A surface that sets patches of acidic and basic side chains around an exposed tryptophan poses a mixed problem: a binder has to cover nonpolar area without stranding the charges beside it. The target here is an ENTH domain-containing protein from a flowering plant (Mesangiospermae), and the site is largely helical. The binder is a nanobody, numbered sequentially along its chain and not by an antibody scheme. All structures and outcomes come from computational prediction of the interface, not from measurement.

Target sequence: MRKQASSYLQDKYKTAKLALTDVTPAELLTEEATNNEPWGPDAKTMTKISEAAFDEEDYWRIVDVLHRRLRTLNQREWRQSYKALVLLEFLITHGPEETCDEFHCNINVIQEIGYMNHTDEKGFNWGACMKSKSERILELLNDKEKL

Starting nanobody: QVQLVESGGGLVQAGGSLRLSCAASGRTFSDLLMGWFRQAPGKEREIVGAISWGGSRTYYADSVRGRVTISRDYAQNTVYLQMNSLKPEDTAVYYCAASEYLGGPKSGWGNYVDYWGQGTQVTVSS

Predicted structure:
């Protein structure tokens, strides 16, 4: 009930934002996939984003969000950085071929995210996961043959 | 704080070519969406084109499509506008533009620009 009511209000907010701004559905979905919530992104959401990335206008919007998430290093919002890496890996492997070229300019910040170290509310330390994801992405960016 | 300095403008005959340069200084160059705008006498400033943060995509206005190419050099923190087959209608002040993100109220590209250069004059004579 509480979760259902919150989802309803979020859907109404998204509809109003789409009507009043230049924000697109692909942009909103990408922001949601890389938010600071303790859950997500799931494979279904990432698939929708990767499919949208083949559209010219949606591509610009999706990579805009990802670049913003990568360059905005915030210890309080560290989940946004981690989720940006998760989505980026998915786009490199399932999205347009040029995604690797688009994010080569971010190698240094991707490395920096891999050295972040955070403990969540349940006491789980995310440092190893973040380092592993960072290293995997750096491998993909430096070796297009593995795609 | 980003500073943009254009160069390469000048007088050129119709049919000629010209390359404009925009040197960027300040925050990390790769954090910026880069673009070129122009303003002819008595007209509103209009987009010429844009290049994505990583350079994988370019956009060109219909009025220049097929005649211009935008590129960027990360080692030199510089964006280029190569203009070919120039027409007298291309006479304008050309501005380098940079933005940290693409988004906001429903409006044209210019409303997303965070940093403008001082402009460089291009004059195309017949």
């Amino acid at each position: 009930m509480r979760k259902q009511a919150s989802s309803y209000l979020q859907d109404k907010y998204k509809t109003a934002k789409l009507a009043l701004t230049d924000v697109t559905p692909a942009e909103l979905l990408t922001e949601e996939a890389t938010n600071n919530e303790p859950w997500g992104p799931d494979a279904k959401t990432m698939t929708k984003i990767s499919e949208a990335a083949f559209d010219e206008e949606d591509y610009w919007r999706i990579v805009d969000v990802l670049h913003r998430r990568l360059r905005t290093l915030n210890q309080r919002e560290w989940r946004q950085s981690y989720k940006a890496l998760v989505l980026l890996e998915f786009l490199i492997t399932h999205g347009p071929e040029e995604t690797c070229d688009e994010f080569h300019c971010n190698i240094n910040v991707i490395q920096e995210i891999g050295y972040m170290n955070h403990t969540d509310e349940k006491g789980f330390n995310w440092g190893a996961c973040m380092k592993s994801k960072s290293e995997r992405i750096l491998e993909l960016l430096n070796d297009k043959e593995k795609l | 704080q980003v500073q943009l300095v254009e160069s390469g403008g000048g007088l050129v005959q119709a049919g000629g070519s010209l390359r404009l340069s925009c040197a960027a200084s300040g925050r990390t160059f790769s954090d910026l969406l880069m673009g070129w705008f122009r303003q002819a006498p008595g007209k509103e400033r209009e987009i010429v084109g844009a290049i994505s943060w990583g350079g994988s995509r370019t956009y060109y206005a219909d009025s220049v499509r097929g005649r211009v190419t935008i590129s960027r050099d990360y080692a030199q923190n510089t964006v280029y506008l190569q203009m070919n087959s120039l027409k007298p209608e291309d006479t304008a002040v050309y501005y380098c533009a940079a933005s940290e993100y693409l988004g906001g109220p429903k409006s044209g590209w210019g409303n997303y620009v965070d940093y403008w250069g001082q402009g460089t004059q291009v004059t195309v004579s017949s």

Each trial alters the parent sequence, meaning the best design up to that point.

## Trial 1: S56R and Y101I

The binder's S56, in CDR2, hydrogen-bonds to target Y59 and E102 and rests against E98. Its Y101, in CDR3, only grazes target D64 and R68. Taking on S56R and Y101I together is predicted to impair engagement severely, so the parent stays.

The variant has no reliable pose. Arginine may be too large for the serine's niche despite the acidic surroundings, but the two replacements cannot be separated.

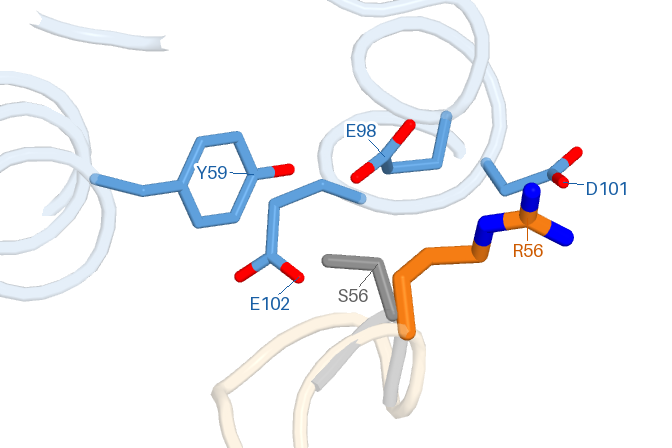
S56R, laid onto the earlier design's pose, near target Y59, E98, D101 and E102, with the old side chain gray, the new one orange and target residues blue. Here and below, any dashes link polar atoms that lie close in one sampled model; the text goes by what most predictions agree on, which may be fewer bonds.

## Trial 2: R57K

CDR2 residue R57 forms salt bridges with target E56 and E98 while lying against Y59 and W60. The predicted effect of R57K on binding is detrimental, and it is dropped.

Again the complex cannot be modelled with confidence. Lysine keeps the charge, so the position probably also needs arginine's broad, flat guanidinium group, which can bridge carboxylates and lie against aromatic rings.

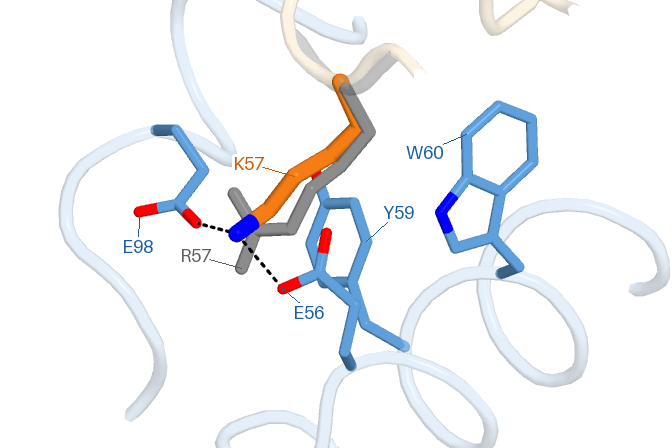
R57K with target E56, Y59, W60 and E98.

## Trial 3: L102P

In CDR3, L102 contacts target W60 and D64 and makes a backbone hydrogen bond to D64. Judged against the parent, L102P is a computed improvement and is carried forward.

The proline only brushes D64. Binder P105 now meets W60, while K106 stops packing against target D22. Since direct contact at 102 shrinks, the benefit may come from proline restricting the loop to a useful shape.

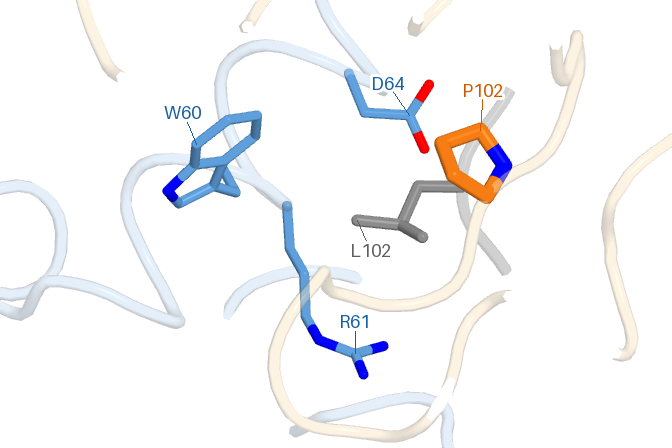
L102P with target W60, R61 and D64.

## Trial 4: Y101F and K106P

In the current parent, binder Y101 leans on target R68, and K106 forms a salt bridge with target E56. From this baseline, Y101F with K106P raises predicted affinity, and both join the parent sequence.

F101 touches target K14 as well as R68. P106 gives up the salt bridge to sit on W60, and binder P105 moves from W60 to R61. Binder D31 loses its backbone hydrogen bond to target R71. Nonpolar contact and a stiffer loop plausibly outweigh the polar losses, though neither replacement can take the credit alone.

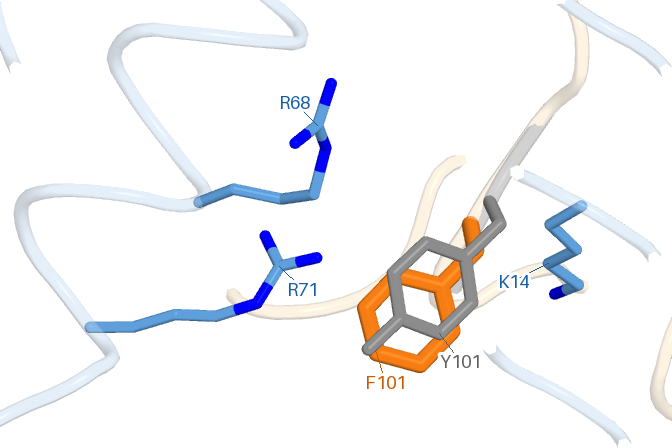
Y101F with target K14, R68 and R71, the old binder laid onto the new pose.

## Trial 5: D31G

D31, in CDR1, rests against target R71. Of the parent and the D31G variant, the parent is expected to bind better, and it is kept.

Glycine scarcely reaches R71. In this version of the loop, removing the side chain seems to cost contact and a nearby complementary charge, with nothing in return.

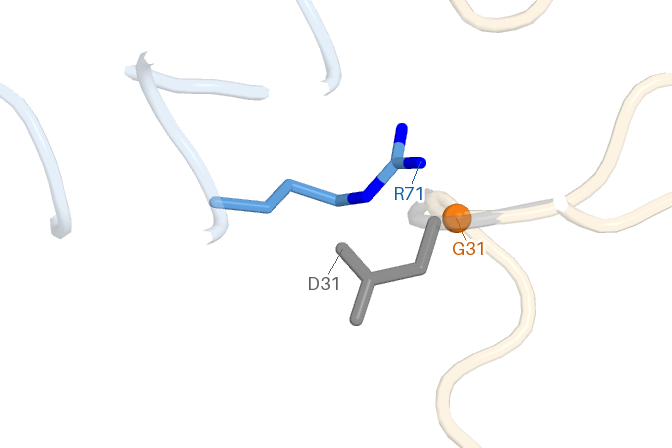
D31G beside target R71.

## Trial 6: S56N

Binder S56 still hydrogen-bonds to target Y59 and E102 and packs against E98 and E102. If the binder takes on S56N, its predicted engagement is greatly impaired, so serine remains.

Asparagine keeps only the E98 contact. New backbone hydrogen bonds, from binder D31 to target R71 and from G103 and G104 to target D64, do not compensate. Even this modestly larger side chain may keep CDR2 from settling against E102.

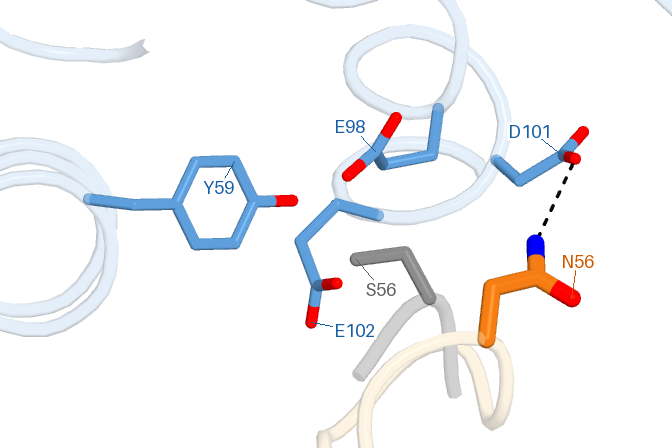
S56N with target Y59, E98, D101 and E102.

## Trial 7: G108K and D114E

Neither G108 nor D114, both in CDR3, has a lasting contact with the target. The modelled effect of G108K with D114E is favorable, and the pair enters the parent sequence.

K108 reaches target D22 and forms a salt bridge, although it also approaches the positive charge of R61. E114 stays clear of the target. The salt bridge is the most visible explanation, but the lysine is not tested alone.

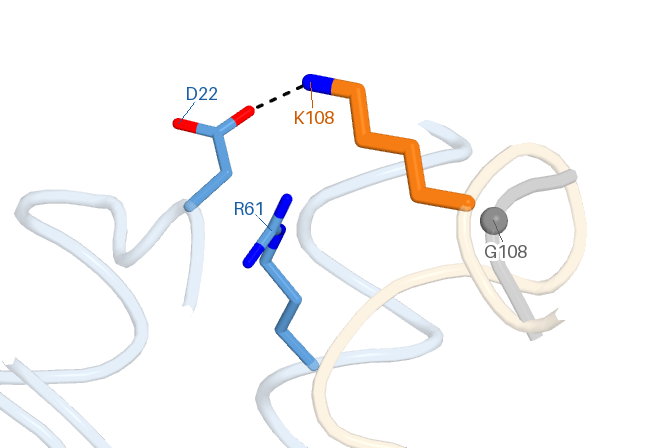
G108K with target D22 and R61.

## Trial 8: G103V

G103 of CDR3 makes only slight contact with target D64. Against the parent, G103V brings a reduction in predicted binding and is set aside.

Valine finds no steady partner. Binder P105 leaves target R61, although D31 regains its backbone hydrogen bond to R71. A branched side chain after P102 probably disfavors a backbone shape that glycine allows.

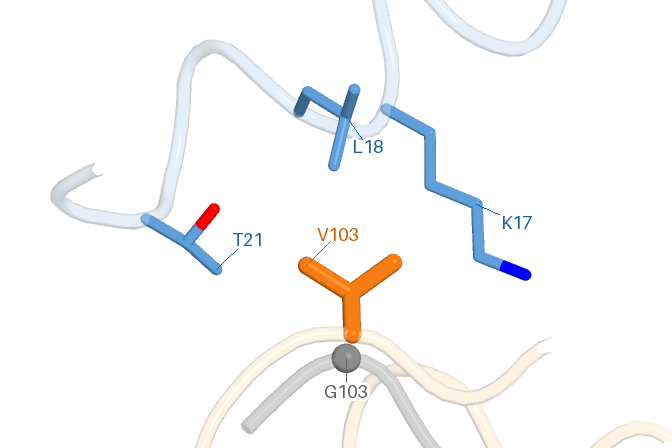
G103V with target K17, L18 and T21.

## Trial 9: S30F and P105Q

S30 of CDR1 touches target C105, and the binder's P105 lies against target E57 and R61. Relative to the parent, S30F with P105Q sharply lowers computed affinity, and neither is retained.

F30 still touches C105, but Q105 only skims E57 and R61. Binder P102 loses contact with D64, and K108 moves away from R61. This suggests that CDR3 loosens without the proline, though the bulky phenylalanine may share the blame.

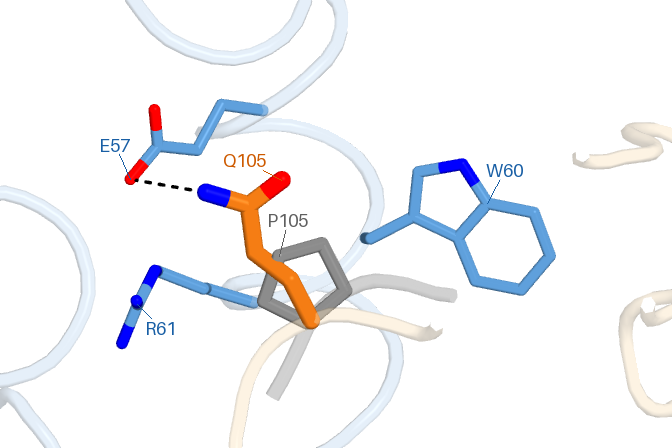
P105Q with target E57, W60 and R61.

## Trial 10: S52V and Y112M

S52 of CDR2 rests on target W60 and hydrogen-bonds to E102, while Y112 of CDR3 just grazes target T21. Between the parent and the variant carrying S52V and Y112M, the predictions favor the parent by a wide margin, and it stands.

The pose shifts. V52 keeps W60 but has no hydroxyl for E102, and M112 meets target A16 and K17. Binder F101 moves onto W60 and D64, while W53 loses target V63, D64 and H67. The missing hydroxyl could unseat CDR2, but the methionine might also draw the binder out of place.

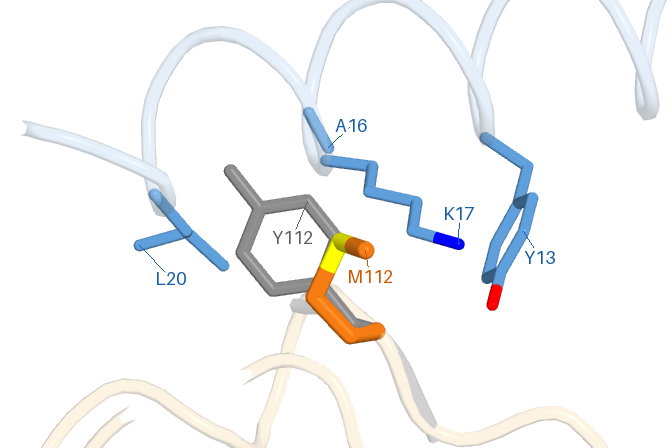
Y112M with target Y13, A16, K17 and L20, the old binder laid onto the new pose.

## Trial 11: P106G

The binder's P106 sits on target W60. With P106G, engagement is expected to be badly impaired, so the proline stays.

No dependable pose emerges. Glycine removes both the ring that covered the tryptophan and a constraint on the backbone, and either loss could matter.

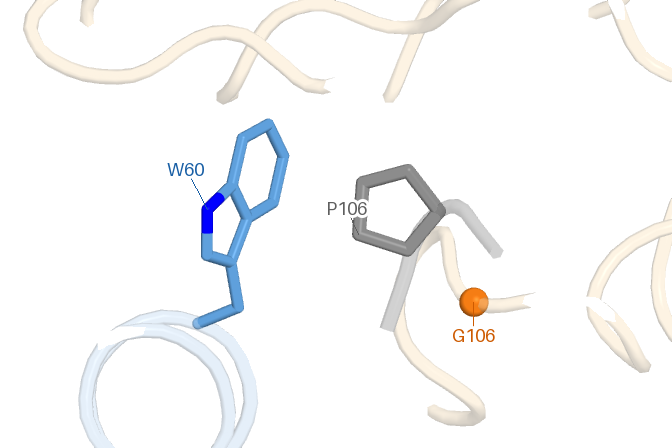
P106G beside target W60.

## Trial 12: D31G and L33P

In CDR1, D31 contacts target R71 and L33 contacts target W60. The predicted effect of D31G together with L33P is favorable, and this variant becomes the parent.

P33 makes no steady contact, but the backbones of G31 and S30 now hydrogen-bond to R71. S30 also bonds to the backbone of target C105, and binder W53 gains contact with W60. Binder E100 loses its backbone bond to R71, and P102 leaves D64. D31G alone was unfavorable in an earlier parent, so its value appears to depend on context. Proline may reshape CDR1 so that glycine can bring the backbone up to R71.

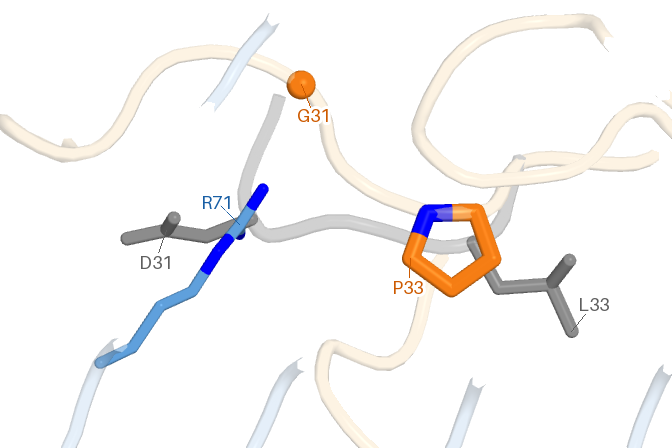
D31G and L33P with target R71, the old binder laid onto the new pose.

## Trial 13: F101Y

Binder F101 now lies against target H67, R68 and R71. Compared with the parent, F101Y gives a large reduction in modelled binding and is not adopted.

Tyrosine keeps only R68. The binder also loses the backbone hydrogen bonds from S30 to R71 and from G103 to D64, along with E100's salt bridge to R71. The added hydroxyl apparently does not fit where the ring sits, and displacing the ring may disturb its neighbors.

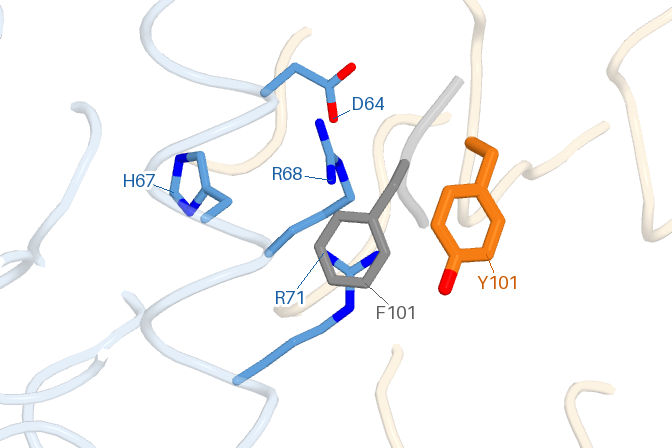
F101Y with target D64, H67, R68 and R71.

## Trial 14: F101R

The same phenylalanine, packed against target H67, R68 and R71, is replaced with arginine. With the parent as baseline, F101R lowers predicted affinity steeply, and F101 remains.

R101 puts a positive charge beside target R68, and the pose shifts. Binder W53 leaves W60 and meets R71, while S30 and G31 lose their backbone bonds to R71. Repulsion is a likely factor. Together with the tyrosine result, this suggests a preference for a plain nonpolar ring.

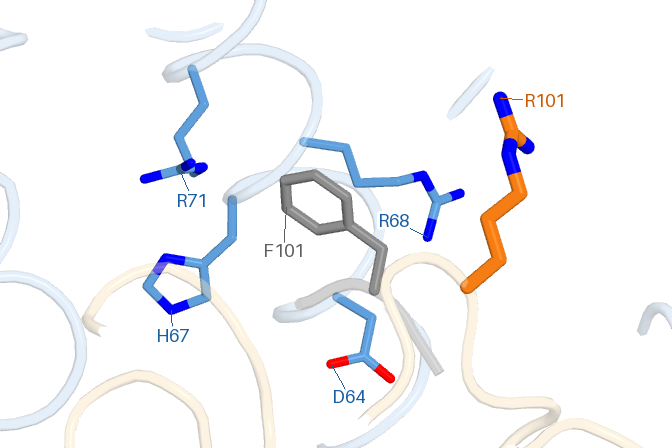
F101R with target D64, H67, R68 and R71.

## Trial 15: S56G

Binder S56 retains its hydrogen bonds to target Y59 and E102 and its packing against E98 and E102. Of the parent and the S56G variant, neither is clearly the better predicted binder, so the parent is unchanged.

Glycine keeps the backbone hydrogen bond to E102 but none of the side-chain contacts. Binder S30 loses its bond to R71, and R57 its salt bridge to target E56. Since glycine is tolerated and asparagine is not, small size and backbone access to E102 seem to matter more than the hydroxyl.

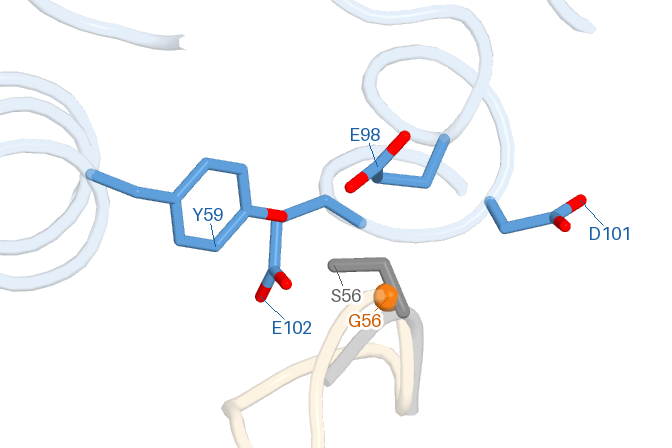
S56G with target Y59, E98, D101 and E102.

## What this target wants

The best design is the one from trial 12, carrying D31G, L33P, Y101F, L102P, K106P, G108K and D114E. It has a confidently modelled interface and is predicted to bind far better than the starting nanobody.

Final sequence: QVQLVESGGGLVQAGGSLRLSCAASGRTFSGLPMGWFRQAPGKEREIVGAISWGGSRTYYADSVRGRVTISRDYAQNTVYLQMNSLKPEDTAVYYCAASEFPGGPPSKWGNYVEYWGQGTQVTVSS

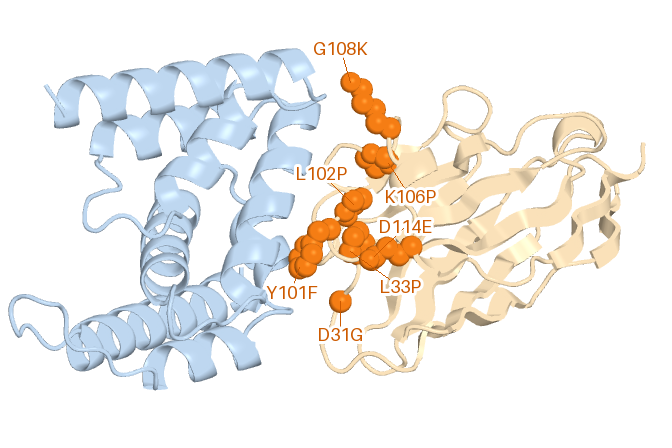
The whole final complex, with the target pale blue, the binder pale orange and side chains that differ from the start as orange spheres.

The predictions favor a binder that surrounds target W60, here with S52, W53, R57, P105, P106 and W109. At the acidic patch, they favor a small residue at binder position 56, allowing the CDR2 backbone to bond to target E102, and arginine at 57 to bridge target E56 and E98. Serine at 52 also bonds to E102, though its replacement is tested only in a pair.

At the basic patch of target H67, R68 and R71, they favor phenylalanine at binder position 101, with E100 and the backbone of residues 30 and 31 holding R71. Glycine at 31 is favored only alongside proline at 33. CDR3 does best with prolines at 102 and 106, glycine at 103 and probably proline at 105. Lysine at 108 belongs to a favorable pair, but its salt bridge to target D22 is absent from the final model.

The predictions argue against enlarging position 56, substituting lysine at 57, adding a hydroxyl or positive charge at 101, branching at 103, or removing the proline ring at 106.